The binder covers a largely hydrophobic patch on the β-strands of a PqqD family peptide modification chaperone, where leucine, valine, methionine and tyrosine side chains are flanked by short loops. Everything here is computed rather than measured: the complexes are predicted, and effects on binding are inferred from their modelled interfaces.

Target sequence: MSKFIMRHPDLLAVPMDGDLVMMSISQGRYYGINPVGAIIWETLQTPQTMEQLYQAVVAEFAVDAETCANDVQSFITQLLDAQIVQYA

Starting binder: DEEEEEEEEDEEGEGGPFGNPDADMAEVIRFHRRLARALRRTYPDYARRLRPFIRQLRRARRAGDRARFQAILAEIRALLAEVLEVQQQ

Two binder helices make most of the initial contacts. On helix 2, F31 lies against target M23 and Y30, L35 and L39 against V14, and R34 and A38 against M16. On helix 4, L80, V83 and L84 gather around target L12, while Q87 and Q88 hydrogen-bond to the backbone of target A13 and P9, respectively. The starting binder is our first lead, and all mutations are in the binder.

## Round 1: L39, L84 and Q88

With L39->I, L84->Y and Q88->M in place, predicted binding is weaker than for the current lead. L39 rests on target V14, and L84 on target D10, L11 and L12. Tyrosine demands more room, and methionine cannot reproduce Q88's side-chain hydrogen bond. No reliable pose emerges, so these remain possible explanations only.

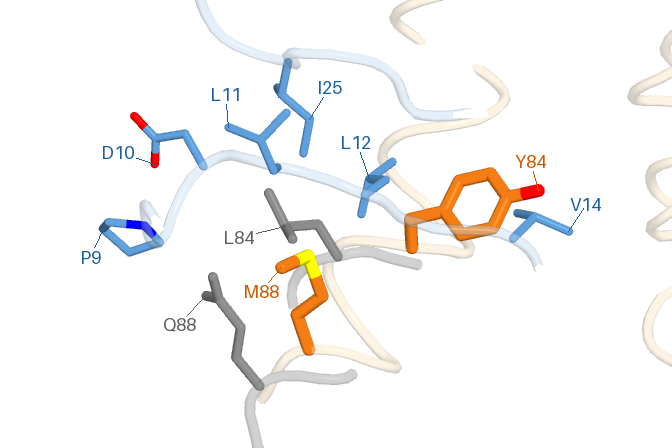
L84->Y and Q88->M near target P9, D10 and L12, with old side chains in gray, new ones in orange and target residues in blue. Dashes in these pictures mark polar contacts in a single prediction; the discussion ignores those that don't recur across predictions.

## Round 2: E14, L80 and A81

Following E14->N, L80->Y and A81->F, the target is expected to be bound about as well as by the current lead. Y80 trades target L12 for M23 and I25, F81 makes new contact with target I25 and S26, and binder R77 gains a hydrogen bond to the S26 backbone. N14 loses a faint contact with target Y30 and Y31. The aromatics apparently fit without net benefit, and the lead stands.

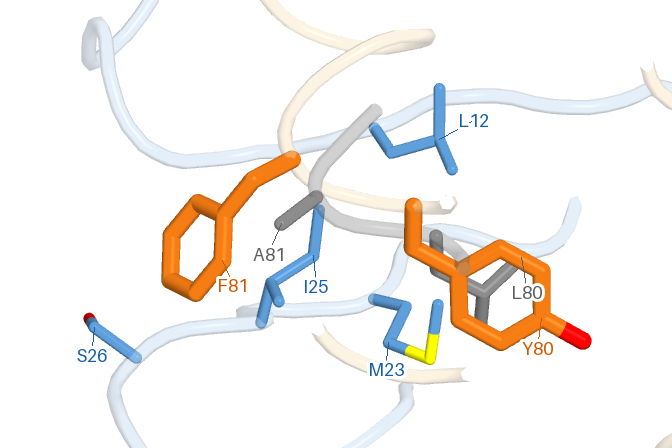
L80->Y and A81->F beside target L12, M23, I25 and S26.

## Round 3: L39, V83 and L84

Once L39->I, V83->E and L84->M are introduced, binding is expected to decrease relative to the current lead. The complex cannot be modelled with confidence. V83 normally packs against target L12, and a carboxylate there may be costly to desolvate, though the reshaped side chains at 39 and 84 could also contribute.

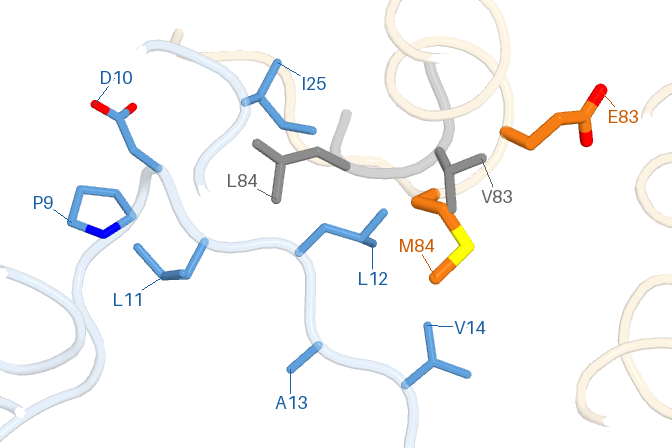
L84->M and V83->E near target D10, L11 and L12, with the variant laid onto the earlier pose.

## Round 4: R77 and L84

Against the current lead, R77->Y with L84->I lowers predicted affinity. R77 only grazes target I25, Q27 and G28, whereas L84 is well seated on target D10 through L12. Isoleucine branches closer to the backbone and may fit that spot poorly, but the uncertain pose leaves either mutation suspect.

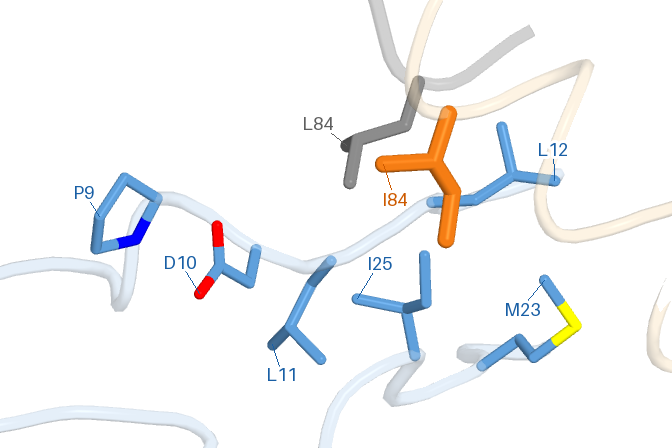
L84->I next to target D10, L11 and L12.

## Round 5: F31, L39 and L84

With F31->H, L39->I and L84->E, modelled binding is weaker than for the current lead. No dependable placement is found. Histidine offers target M23 and Y30 a smaller, more polar ring, and glutamate would bring negative charge near target D10. Both plausibly disrupt nonpolar packing.

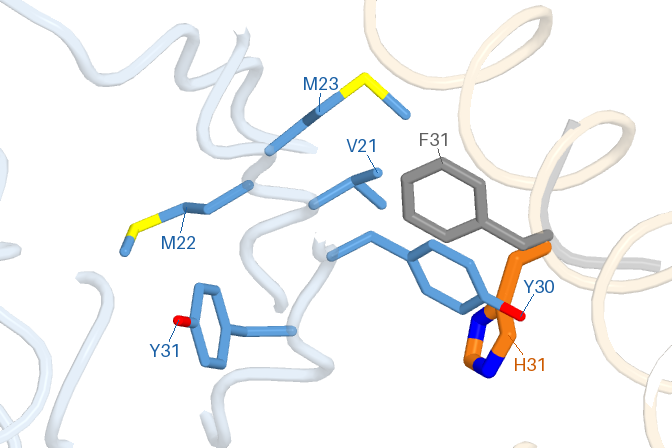
F31->H near target M23 and Y30, with the variant laid onto the earlier pose.

## Round 6: E14, R34 and Q88

Following E14->L, R34->L and Q88->W, the target is predicted to be bound worse than by the current lead. E14 is peripheral, but R34 lies along target M16 and Q88 bonds to the target's P9 backbone. The new pose is unresolved; extra hydrophobicity apparently cannot stand in for the reach and polar groups of these side chains.

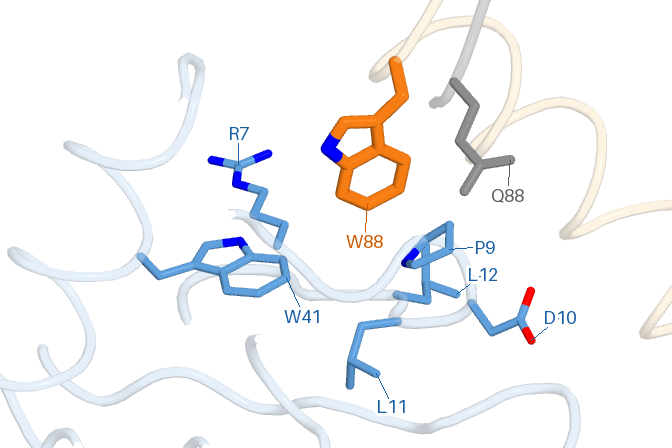
Q88->W near target R7, P9, D10 and W41.

## Round 7: T42 and L80

Once T42->N and L80->A are made, binding is expected to increase greatly over the current lead. Position 42 has no steady target contact before or after. Position 80 leaves target L12 for I25, and the pose shifts: binder A81 also meets I25, H32 reaches target Y30, and R37 reaches target M16. Binder F18's packing on target G28 and Q88's hydrogen bond are lost.

Alanine may let helix 4 settle against I25, although tyrosine was tolerated here in round 2 and the effect of N42 is not separated. Both mutations are carried forward in the new lead.

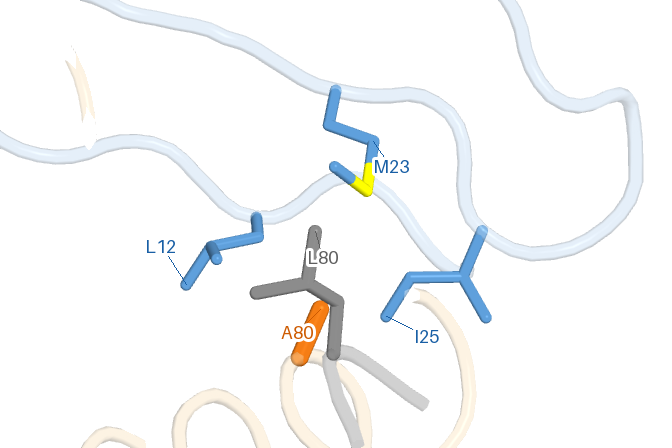
L80->A among target L12, M23 and I25.

## Round 8: F18 and L73

Taking the current lead as the baseline, F18->I with L73->F sharply lowers predicted affinity. F18 now just brushes target Y31 and G32, and L73 brushes target Y30. The variant has no trustworthy pose, and such light contacts do not explain so large a loss.

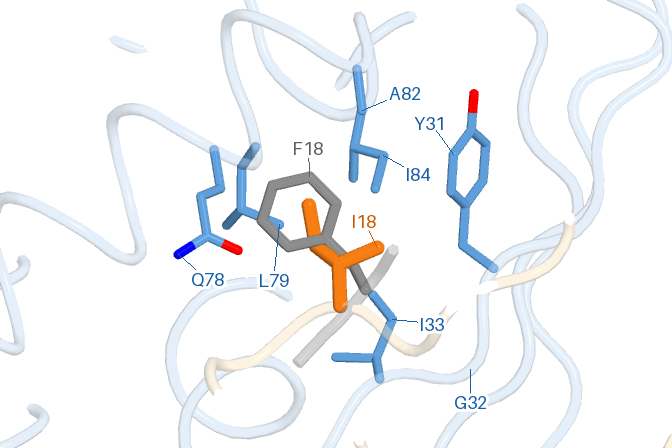
F18->I near target Y31, G32 and I33.

## Round 9: P17 and L39

With P17->N and L39->R in place, predicted binding is much weaker than for the current lead. P17 scarcely reaches target G32, but L39 packs on target V14. Putting a long, charged arginine against that valine seems the likelier problem, though no confident model is available to show it.

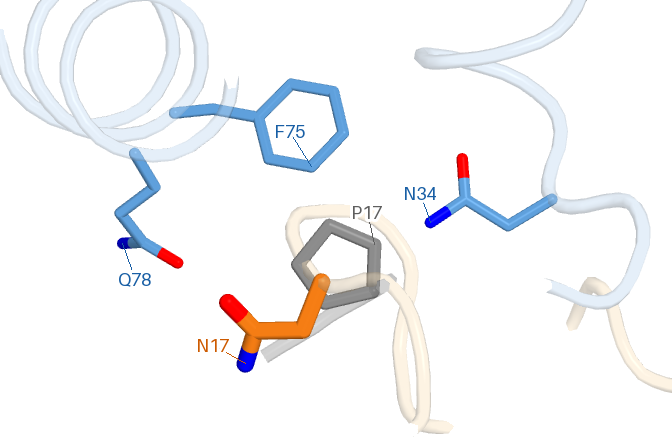
P17->N near target N34, F75 and Q78.

## Round 10: V28 and L35

Following V28->F and L35->Q, the target is expected to be bound far worse than by the current lead. In the lead, V28 sits on target Y30 and L35 on target V21. The variant's placement is uncertain, but phenylalanine could crowd the tyrosine, and glutamine would press a polar amide onto a nonpolar surface.

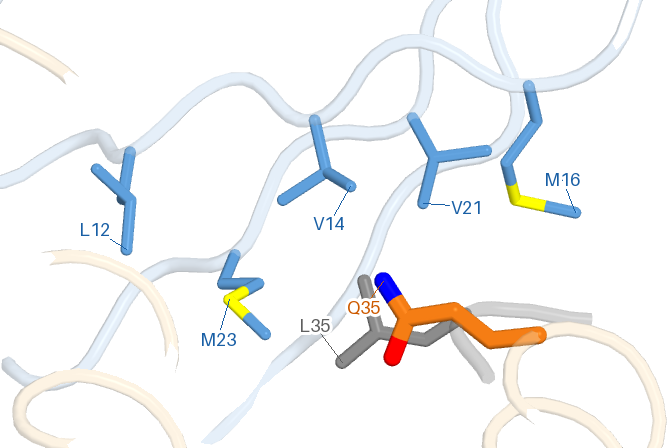
L35->Q facing target V14, M16, V21 and M23.

## Round 11: L73 and A80

Once L73->E and A80->L are introduced, binding is expected to fall far below that of the current lead. E73 turns a glancing contact with target Y30 into a hydrogen bond. The restored L80 leaves target I25 for L12 and M23, binder R77 picks up M23, and Q88 recovers its bond to target P9. Meanwhile, binder A81 and L84 both lose I25.

This partial return to the starting arrangement suggests that packing around I25 is worth more than the added hydrogen bonds, though E73 may carry its own cost.

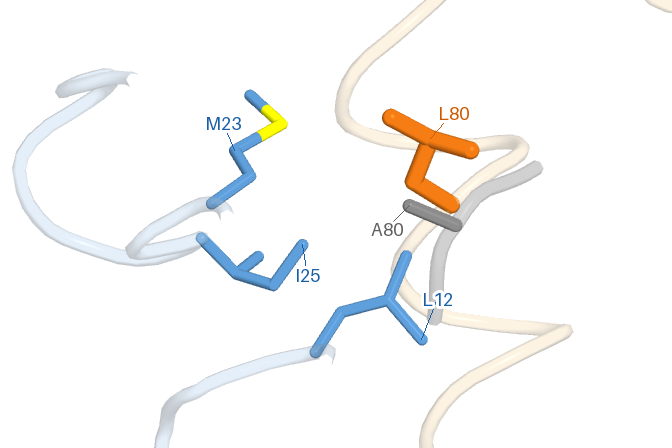
A80->L among target L12, M23 and I25.

## Round 12: G15, L73 and R77

Relative to the current lead, G15->F, L73->I and R77->Y together cut predicted affinity steeply. G15 has no lasting target contact and L73 only skims target Y30, while R77 now packs on target I25. A rigid ring may follow that surface less well than arginine's flexible chain, but the pose is too doubtful to tell.

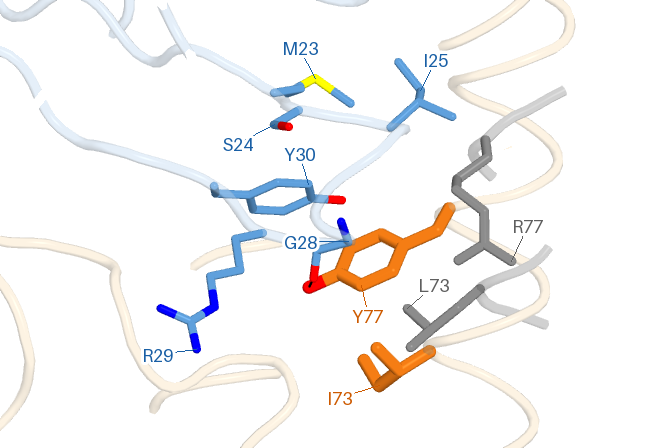
R77->Y and L73->I near target I25, G28 and Y30.

## Round 13: F18 and L39

With F18->W and L39->F, modelled binding is far weaker than for the current lead, and no convincing pose remains. Both side chains grow, one at the fringe near target Y31 and G32, the other on target V14. Isoleucine, arginine and phenylalanine at 39 have all accompanied losses, hinting that leucine's shape matters, although none was tested alone.

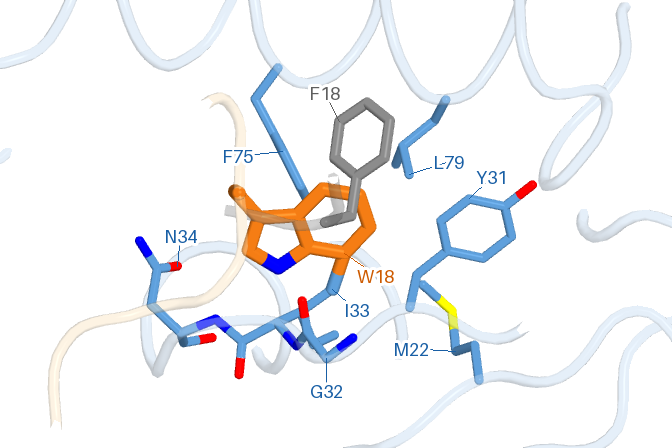
F18->W near target M22, Y31 and G32.

## Round 14: A38 and I76

Following A38->L and I76->F, the target is predicted to be bound much worse than by the current lead. A38 nestles among target V14, M16 and V21, while I76 is at the edge of target M23. The complex is not reliably placed; added bulk, especially in alanine's snug site, may hold the helices off the strands.

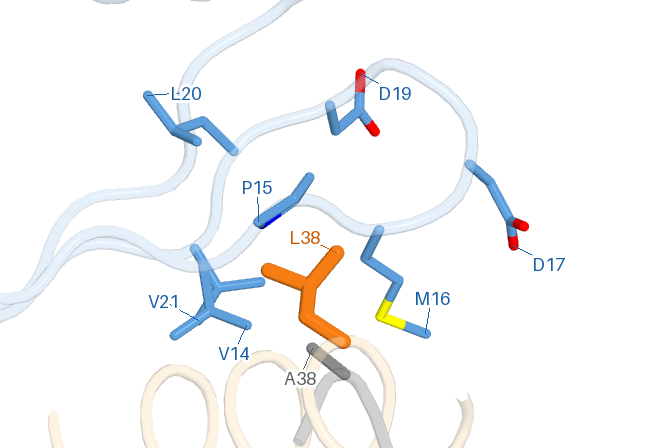
A38->L near target V14, M16 and V21, with the variant laid onto the earlier pose.

## Round 15: A81, V83 and L84

Once A81->S, V83->M and L84->I are made, binding is expected to drop markedly from the current lead. A81 covers target I25, V83 covers target L12, and L84 spans both. These modest changes in polarity, length and branching leave no credible pose, suggesting that this face of helix 4 needs a close fit.

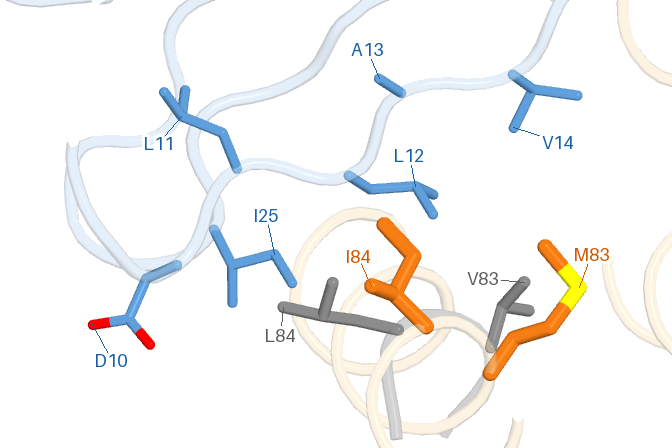
L84->I and V83->M near target L12 and I25, with the variant laid onto the earlier pose.

## Round 16: P17, F18 and N20

With the current lead as the baseline, P17->G, F18->E and N20->S raise predicted affinity. Positions 17 and 18 give up marginal contacts around target Y31 and G32, and 20 has no steady contact either way. Binder R34 also loses a salt bridge to target D19. The contacts do not explain the gain; perhaps a more flexible, polar loop interferes less with the helices. All three mutations are kept.

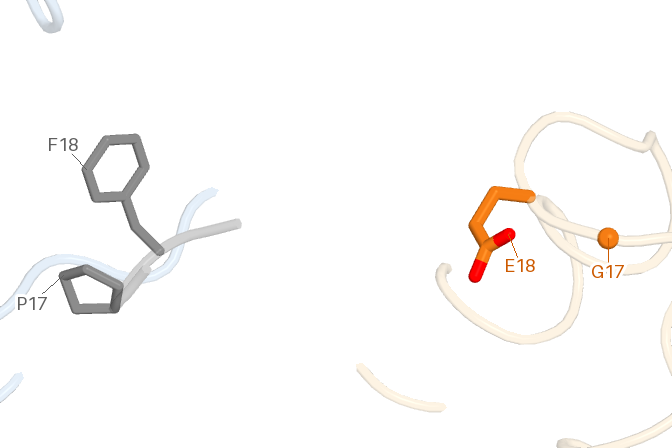
F18->E and P17->G, with the old binder laid onto the new pose and no target residue close enough to be drawn.

## The final design

The best design combines P17->G, F18->E, N20->S, T42->N and L80->A. Its interface is confidently modelled, and it is predicted to bind far better than the starting binder.

Final binder: DEEEEEEEEDEEGEGGGEGSPDADMAEVIRFHRRLARALRRNYPDYARRLRPFIRQLRRARRAGDRARFQAILAEIRALAAEVLEVQQQ

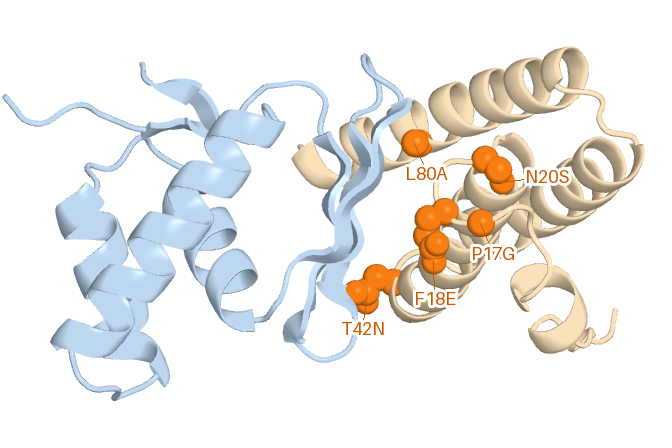
The whole final complex, with the target in pale blue, the binder in pale orange and side chains that differ from the start as orange spheres.

## What this target wants

The predictions favor close nonpolar packing by two helices. On helix 2, that means aromatic F31 over target V21, M22, M23 and Y30, with V28 and H32 also on Y30. Leucines at 35 and 39 cover target V14, a small A38 fits among target V14, M16 and V21, and the long chains of R34 and R37 lie along M16.

On helix 4, they favor alanines at 80 and 81, with R77 and L84 joining them around target I25. L84 also reaches target D10 and L11, V83 covers target L12, and Q87 supplies a polar group for the target's A13 backbone. The binder loop at 17 to 20 can stay polar and out of contact.

Mutations always came in groups, so individual preferences are inferred. The predictions argue against charged or polar replacements at 31, 35, 39, 83 and 84, extra bulk at 28 and 38, reshaping L39 or L84, and trading the packing on target I25 for peripheral hydrogen bonds.